# Swapping residues in an antibody against small ubiquitin-related modifier

The target is small ubiquitin-related modifier from Anthemideae: MKPVKSEDKKPFGNQSVHINLKVKSQDGMEVSFRIKRNTKLQTLINEYCDKQSKETKGSVILLNGDHFSAEKTPDELEMEDGDEIEFMLHMDGGGGRSSWI

The starting antibody Fv, with its heavy and light chains each numbered sequentially: VH: EVQLVESGGGLVQPGRSLRLSCAASGFTVRDNDMHWARQVPGKGLEWVSGIKKGGKTAEYADSVKGRFAMSRDNAKNSLYLEMNSLRTEDTALYYCAKYSFRLTVGTLTFSSVWGQGTTVTVSS VL: DIQMTQSPSSLSASVGDRVTITCRASQSVYFILSWYQQKPGKAPKLLINSASRLQSGVPPWFSGSGSGTDFTLTISSLQPEDFATYYCQQQYPLPRTFGQGTKVEIK

Predicted starting complex, target first:
Amino acid sequence: MKPVKSEDKKPFGNQSVHINLKVKSQDGMEVSFRIKRNTKLQTLINEYCDKQSKETKGSVILLNGDHFSAEKTPDELEMEDGDEIEFMLHMDGGGGRSSWI
Amino acid sequence: EVQLVESGGGLVQPGRSLRLSCAASGFTVRDNDMHWARQVPGKGLEWVSGIKKGGKTAEYADSVKGRFAMSRDNAKNSLYLEMNSLRTEDTALYYCAKYSFRLTVGTLTFSSVWGQGTTVTVSS
Amino acid sequence: DIQMTQSPSSLSASVGDRVTITCRASQSVYFILSWYQQKPGKAPKLLINSASRLQSGVPPWFSGSGSGTDFTLTISSLQPEDFATYYCQQQYPLPRTFGQGTKVEIK
Repeated sequence: MKPVKSEDKKPFGNQSVHINLKVKSQDGMEVSFRIKRNTKLQTLINEYCDKQSKETKGSVILLNGDHFSAEKTPDELEMEDGDEIEFMLHMDGGGGRSSWI
Repeated sequence: EVQLVESGGGLVQPGRSLRLSCAASGFTVRDNDMHWARQVPGKGLEWVSGIKKGGKTAEYADSVKGRFAMSRDNAKNSLYLEMNSLRTEDTALYYCAKYSFRLTVGTLTFSSVWGQGTTVTVSS
Repeated sequence: DIQMTQSPSSLSASVGDRVTITCRASQSVYFILSWYQQKPGKAPKLLINSASRLQSGVPPWFSGSGSGTDFTLTISSLQPEDFATYYCQQQYPLPRTFGQGTKVEIK
């Protein structure tokens, strides 16, 4: 998903059908997504991980700083435009394994 | 200045209902995670319910699910806790709390602000 | 629900003592754990968030450590104002459960 730039004047699509949200990682990277409000969030997480060459294993994924079920949709979670998903890689307190980056 | 003021506590008989209010100032309840917690005299703290930023649906502790209803009035910048079918074990000091968070490079941080509480006594 | 177990339930200590309080979660809460201080008649005060990060204005003799299931609050040199009850709370999944508390009393 490409960020929206000055070269792209198209407004958001149908506001009632789609939502714009951000995925922010602990390295400071931020990626914007536009998805349908009836799409399971697991689909977005999978797409983010694929595009960013990241894995969900060992990650903590939050919605506006809180736990959520990725099997739910933006509608079910009552999400709004500009909501933030936080992707924090490898928050493990034991074991001695290295973080994967 | 961030402040939370709870009200509506009192003495009620088991099986009755009571509505608690929490008036917030210095921030917008809509833009924050808001929670109710309680403390039974002589015992520890218990999370009761919460409503997420922007959300309309509250979550509840099992001990109160089906009996308590939390709501948010964004226009009045207030929270409510409607407590139905009250039991003696619901006797507690009830707090409302604001939680906020921030993801920065390398860390997640958050803060909380609590009111002073309102006392609910459920007794015959 | 995640159970949070604090140890000890209470302790007696003198000013200047090092105090260690532990908190164990029944399953991993990663780093999403807070420590609160509560004095009689007062609301809980957040001391530490994210297991180890001190809140603004919290004295430097408080520290927190741990991740996953095992967490520690340390008061390196107990001061008169630190006699209080301390609670841990996990904030990863709902319900955001508290430990039962640890009362720190004057010896």

All the structures and binding effects described here are computed predictions rather than measurements.

## 1. Heavy R30Y, heavy G54S and light I32E

With heavy R30Y, heavy G54S and light I32E, predicted affinity falls below that of the starting design. The mutant cannot be placed reliably on the target, so only the old contacts offer clues. Heavy Arg30 forms a salt bridge with target Glu80, which tyrosine cannot reproduce, and heavy Gly54 lies at the edge of target Glu78 and Glu80. Light Ile32 rests on target Leu62, where a charged glutamate is probably a poor fit.

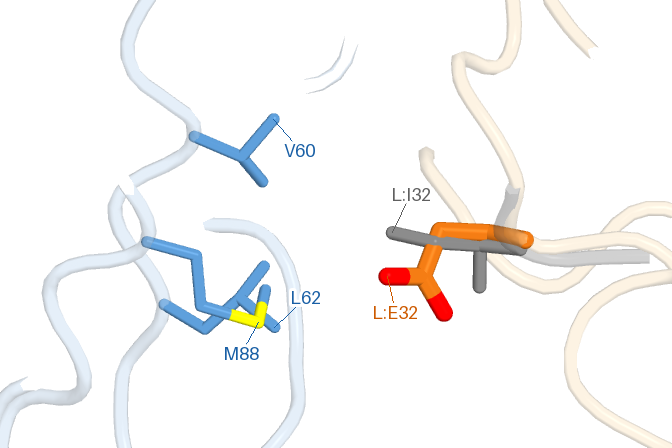
Light I32E is overlaid on the earlier pose near target Val60, Leu62 and Met88, with the old side chain gray, the new one orange and target residues blue. Throughout, dashed lines are the polar contacts of just the one model drawn; some don't hold up in repeat predictions, and the text doesn't count them.

## 2. Heavy G54N, T57I and L108M

The mutant combining heavy G54N, T57I and L108M is predicted to bind worse than the starting design, and its pose is uncertain. Heavy Thr57 hydrogen-bonds to target Glu78 through both backbone and side chain, and isoleucine lacks the necessary hydroxyl. Methionine could preserve the nonpolar contact of heavy Leu108 with target Met88, while asparagine adds bulk at heavy 54. Their separate effects are unknown.

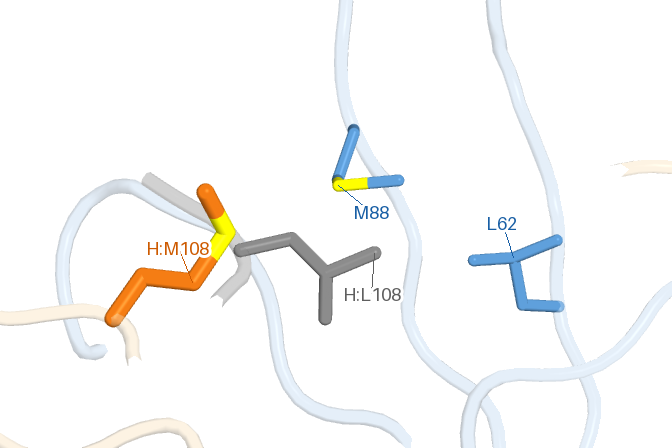
Heavy L108M is superimposed on the earlier pose beside target Leu62 and Met88.

## 3. Heavy V105I and G106D

Together, heavy V105I and G106D are predicted to be deleterious. No dependable pose emerges. In the starting design, heavy Val105 only grazes the target, whereas heavy Gly106 makes a backbone-to-backbone hydrogen bond with target Gln26. Aspartate may restrict the loop shape that allows this bond, or bring negative charge too near target Asp27.

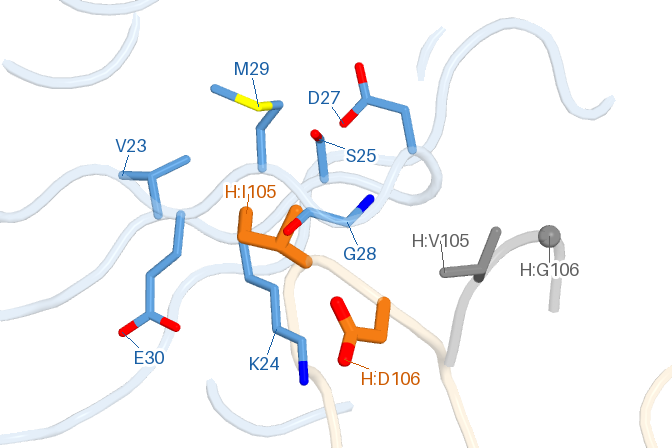
Heavy G106D and V105I are overlaid on the earlier pose near target Lys24, Ser25, Asp27 and Gly28.

## 4. Heavy G55R, light P93N and light L94F

The modelled interaction gets stronger with heavy G55R, light P93N and light L94F. Light Phe94 packs against target Asp66, where leucine has no stable contact. Light Asn93 keeps proline's contact with target His67, and heavy Arg55 only brushes target Leu77 and Glu78.

The pose also moves. Heavy Lys52 gains a salt bridge with target Asp66 and a hydrogen bond to the backbone of target Asn64, and light Phe31 reaches target Met88. Heavy Lys56 and Thr57 lose their backbone bonds to target Glu78. No single swap can be credited, and all three carry forward as the best design so far.

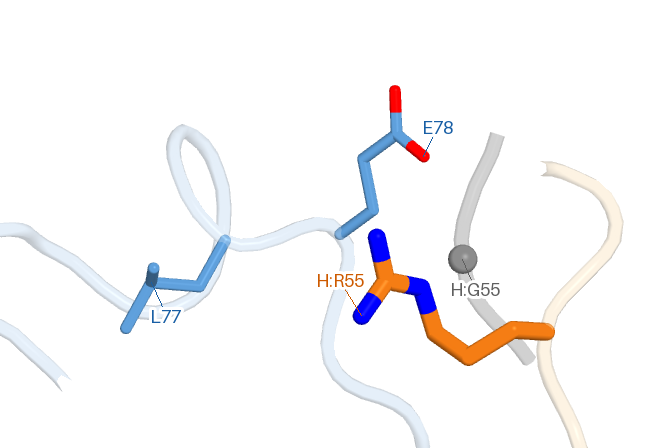
Heavy G55R is shown with target Leu77 and Glu78.

## 5. Light F94H

Light F94H is predicted to be neutral. Histidine hardly reaches target Asp66, and in a shifted pose light Phe31 leaves target Val60. Meanwhile, heavy Arg30 pairs with target Glu80 and heavy Thr57 recovers its backbone bond to target Glu78. These changes may cancel, or the phenylalanine contact may matter little. Light Phe94 stays.

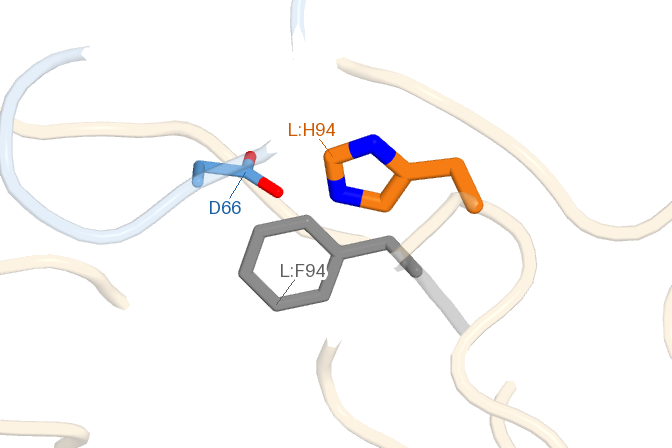
Light F94H is shown beside target Asp66.

## 6. Heavy F110R

Predicted affinity rises with heavy F110R. Phenylalanine has no lasting contact here, but the long arginine side chain donates a hydrogen bond to the backbone of target Gly65. Its positive charge may also suit the neighbouring target Asp66. The gain comes even though heavy Leu103 loses its packing on target Gln26, and light Phe31 on target Val60. Heavy Arg110 joins the best design so far.

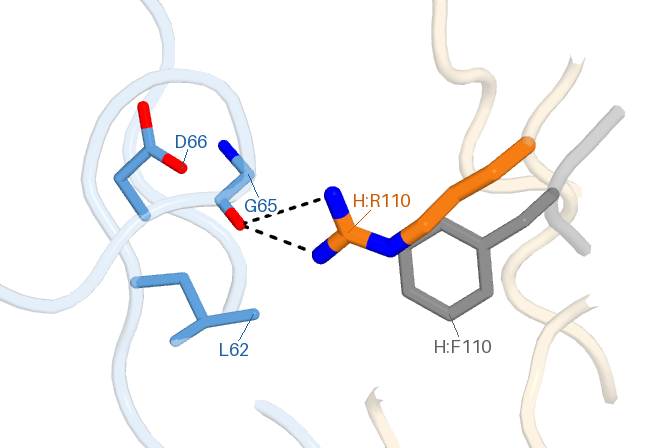
Heavy F110R is shown with target Leu62, Gly65 and Asp66.

## 7. Heavy V105F

Heavy V105F leaves predicted affinity about where it is. In the best design so far, valine leans against target Asp27, while the larger phenylalanine merely skims target Gln26. This polar loop seems to offer little reward for extra nonpolar surface, and valine is retained.

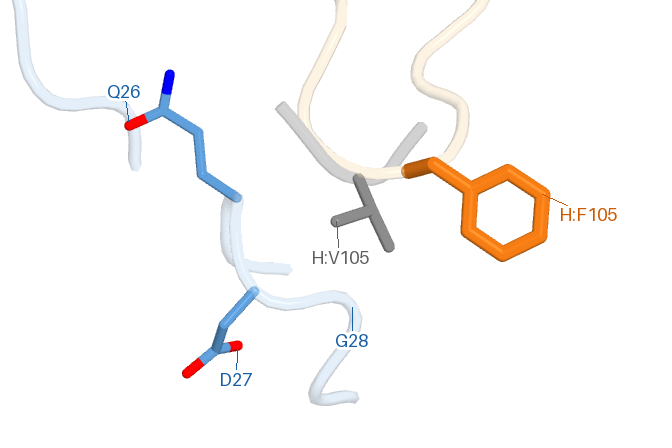
Heavy V105F is shown near target Gln26, Asp27 and Gly28.

## 8. Heavy F101K and light I32K

The mutant with heavy F101K and light I32K scores far below the best design so far, and the model cannot settle on a pose. Heavy Phe101 normally lies against target Asn64, Gly65 and Glu86, and light Ile32 against target Leu62. Lysine might seem attractive near a glutamate, but shielding a charge from water is costly. That cost and the lost packing could explain the drop, at either position or both.

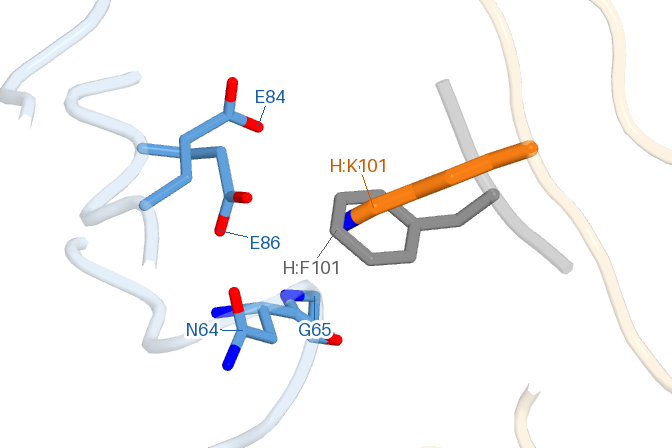
Heavy F101K is laid onto the earlier pose among target Asn64, Gly65, Glu84 and Glu86.

## 9. Heavy R55N and T104S

The pair heavy R55N and T104S is predicted to be beneficial. By this stage heavy Arg55 has a salt bridge with target Asp83, backbone partners in target Leu77 and Glu78, and packing against the latter. Asparagine trades these for a bond from its own backbone to target Glu80. Next door, heavy Lys56 takes over the Asp83 salt bridge and packs against Glu78, so the shorter residue may let its neighbour serve this acidic patch.

Heavy Ser104, like threonine, only grazes target Gln26, though a contribution cannot be excluded. Both swaps are carried forward.

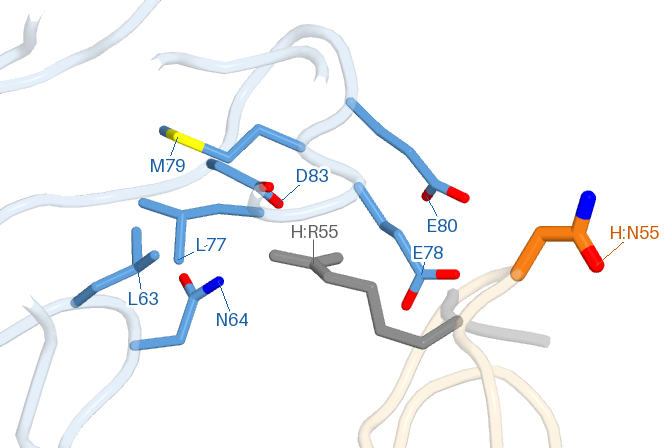
Heavy R55N is shown with target Leu77, Glu78, Glu80 and Asp83.

## 10. Heavy K56N, heavy L108K and light R96Y

With heavy K56N, heavy L108K and light R96Y, the modelled interaction gets much weaker. No trustworthy pose results, but each swap threatens an existing contact. Heavy Lys56 and light Arg96 give up the charges that pair with target Asp83 and Asp66, respectively. Heavy Leu108, which packs against the nonpolar target Met88, acquires a charge. The loss cannot be divided among them.

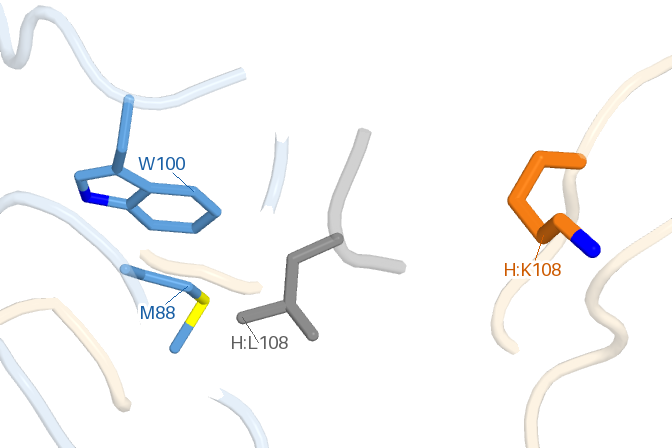
Heavy L108K is overlaid on the earlier pose near target Met88 and Trp100.

## 11. Heavy N55R, heavy L103Q and light N93Y

Predicted affinity falls with heavy N55R, heavy L103Q and light N93Y. Heavy Leu103 spans target Lys24, Ser25, Glu86 and Met88. Glutamine makes a backbone bond to Lys24, but packs only against Glu86. The restored heavy Arg55 loses the backbone bond to target Glu80, while light Tyr93 keeps the contact with target His67.

As the pose shifts, heavy Lys56 lets go of target Glu78 and Asp83, and light Phe31 of target Met91. Reduced packing and the lost salt bridge are both plausible causes.

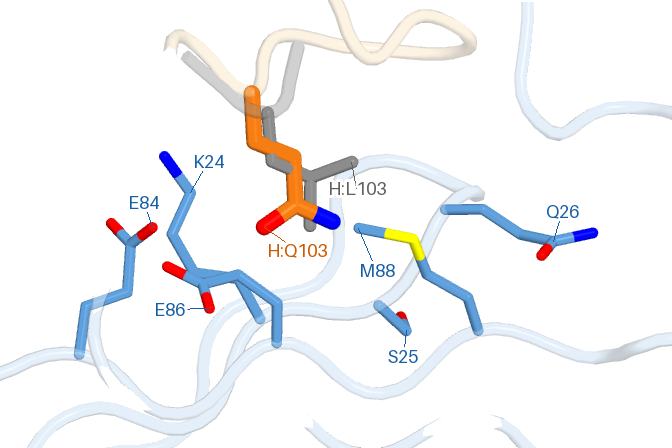
Heavy L103Q is shown among target Lys24, Ser25, Gln26, Glu86 and Met88.

## 12. Light S52T

Light S52T scores level with the best design so far. Neither side chain holds a contact with the target, so the added methyl group presumably has nothing to act on. Serine remains.

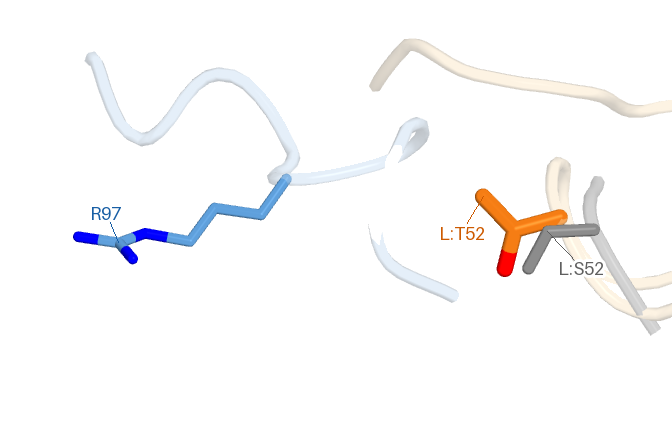
Light S52T is shown with target Arg97.

## 13. Heavy G54Q

Heavy G54Q is predicted to bind worse. Glycine scarcely meets target Glu80, and glutamine adds packing against target Asn64. However, the pose moves, heavy Asn55 loses its bond to Glu80, and heavy Lys56 loses both target Glu78 and Asp83. This lone swap suggests that glycine's small size or backbone freedom helps position its neighbours.

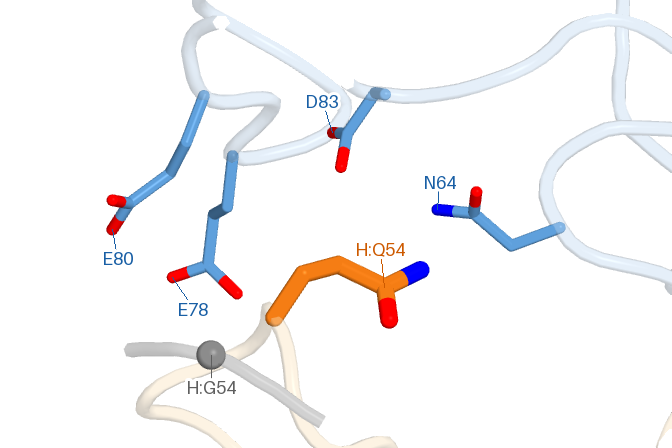
Heavy G54Q is shown with target Asn64, Glu78, Glu80 and Asp83.

## 14. Heavy G54F and light S52P

The combination of heavy G54F and light S52P scores below the best design so far. Light 52 stays out of contact, while heavy Phe54 lies against target Glu80 and Asp83 in an altered pose. Heavy Asn55 exchanges its Glu80 bond for packing on target Glu78, and heavy Lys56 exchanges packing on Glu78 for a backbone bond. Heavy Arg110 gains a salt bridge with target Asp66, but heavy Lys52 loses its bond to target Asn64.

A side chain at heavy 54 again seems disruptive, although the proline may contribute.

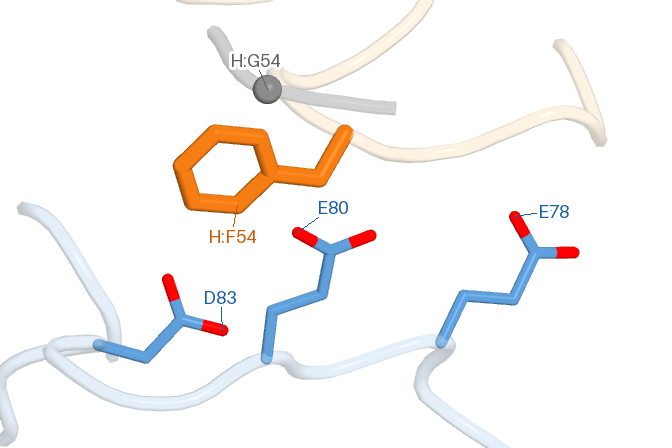
Heavy G54F is shown against target Glu78, Glu80 and Asp83.

## 15. Heavy L103M

Predicted affinity barely changes with heavy L103M. Methionine keeps leucine's contacts with target Lys24, Ser25, Glu86 and Met88, and also reaches target Gln26. The site appears to accept either nonpolar chain, and leucine is kept.

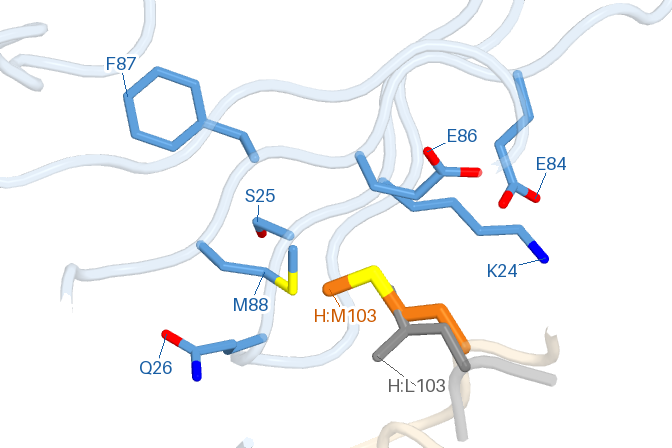
Heavy L103M is shown among target Lys24, Ser25, Gln26, Glu86 and Met88.

## 16. Light R96K

Light R96K is predicted to bind better. Arginine and lysine both form a salt bridge with target Asp66, so the contacts do not explain the gain. The slimmer lysine may simply fit more easily. It becomes part of the best design so far.

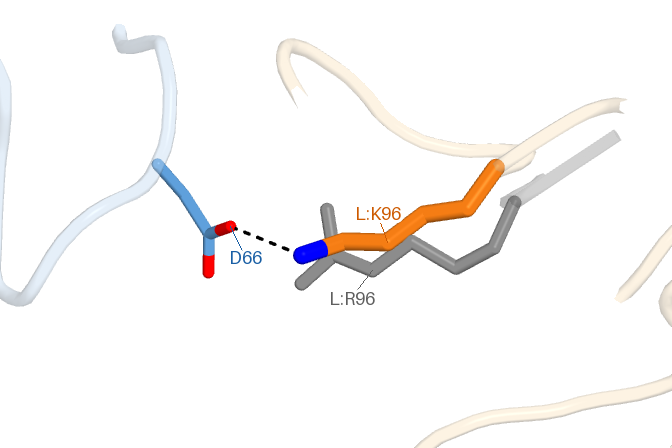
Light R96K is shown with target Asp66.

## 17. Heavy V105F and T107S

Heavy V105F with T107S is predicted to be neutral. This time heavy Phe105 packs against target Asp27 and Gly28, which valine only brushes, while heavy Ser107 loses threonine's faint contact with target Met88. Phenylalanine again brings no evident benefit, and neither swap is adopted.

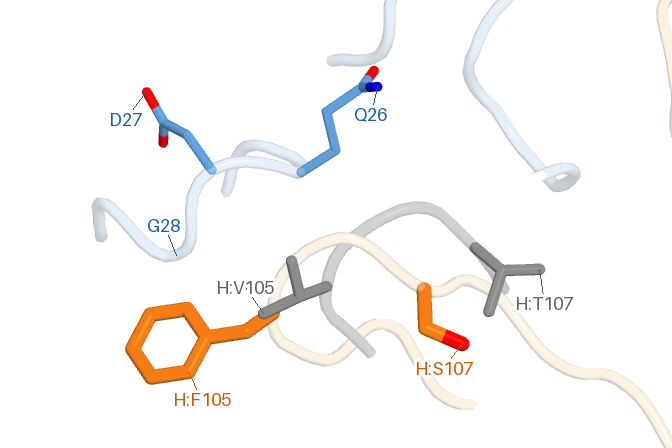
Heavy V105F and T107S are shown with target Gln26, Asp27 and Gly28.

## 18. Heavy F101W and L108F

The modelled interaction stays about as strong with heavy F101W and L108F. Heavy Trp101 keeps the packing on target Asn64 and Gly65 and adds a hydrogen bond to target Glu86. Heavy Phe108 touches target Leu62 as well as Met88. Elsewhere, heavy Lys56 loses a salt bridge with target Glu80, which may offset these additions. The larger rings are tolerated but not carried forward.

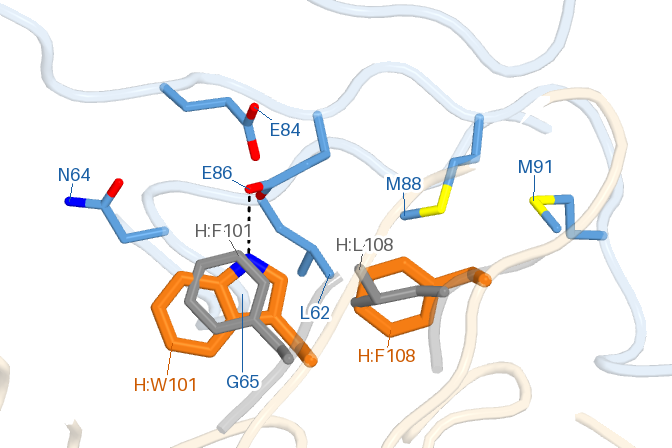
Heavy F101W and L108F are shown with target Leu62, Asn64, Gly65, Glu86 and Met88.

## The final design

The best design overall is mutant 16: VH: EVQLVESGGGLVQPGRSLRLSCAASGFTVRDNDMHWARQVPGKGLEWVSGIKKGNKTAEYADSVKGRFAMSRDNAKNSLYLEMNSLRTEDTALYYCAKYSFRLSVGTLTRSSVWGQGTTVTVSS VL: DIQMTQSPSSLSASVGDRVTITCRASQSVYFILSWYQQKPGKAPKLLINSASRLQSGVPPWFSGSGSGTDFTLTISSLQPEDFATYYCQQQYNFPKTFGQGTKVEIK

It carries heavy G55N, T104S and F110R, and light P93N, L94F and R96K. It is predicted to bind far better than the starting design, and its interface is modelled with confidence.

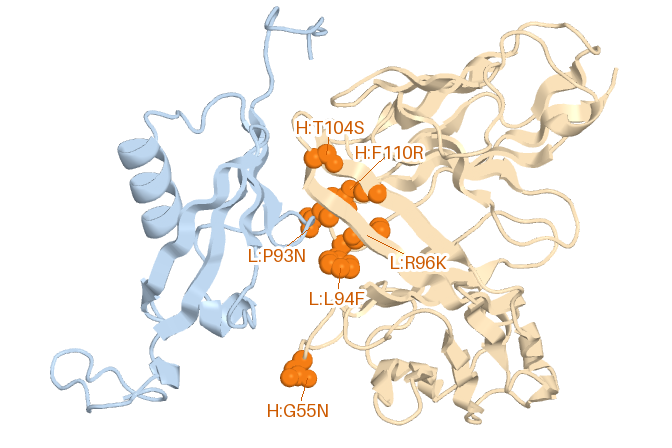
The final complex is shown with the target pale blue, the binder pale orange and the side chains that differ from the start as orange spheres.

## What this target wants

The predictions favor nonpolar side chains over target Val60, Leu62 and Met88, supplied by light Tyr30, Phe31 and Ile32 and heavy Leu108. Beside them, heavy 103 suits leucine or methionine, and heavy 101 suits an aromatic ring against target Asn64 and Gly65.

They also favor well-placed positive charges. Light Lys96 pairs with target Asp66, heavy Arg110 bonds to the backbone of target Gly65, and heavy Lys56 engages target Glu80 and Asp83. Of these, the swaps at light 96 and heavy 110 each raise predicted affinity on their own.

Hydrogen bonds complete the interface: heavy Asn55 to target Glu80, heavy Thr57 to target Glu78, heavy Gly106 to target Gln26, and light Tyr92 to target His67.

The predictions argue against replacing heavy Gly54. They also discourage charges at light 32 and heavy 101, 106 and 108, and removing the charges at heavy 56 and light 96, though that evidence comes only from combined swaps. Extra bulk at heavy 105, or at heavy 101 and 108 together, brings no predicted gain.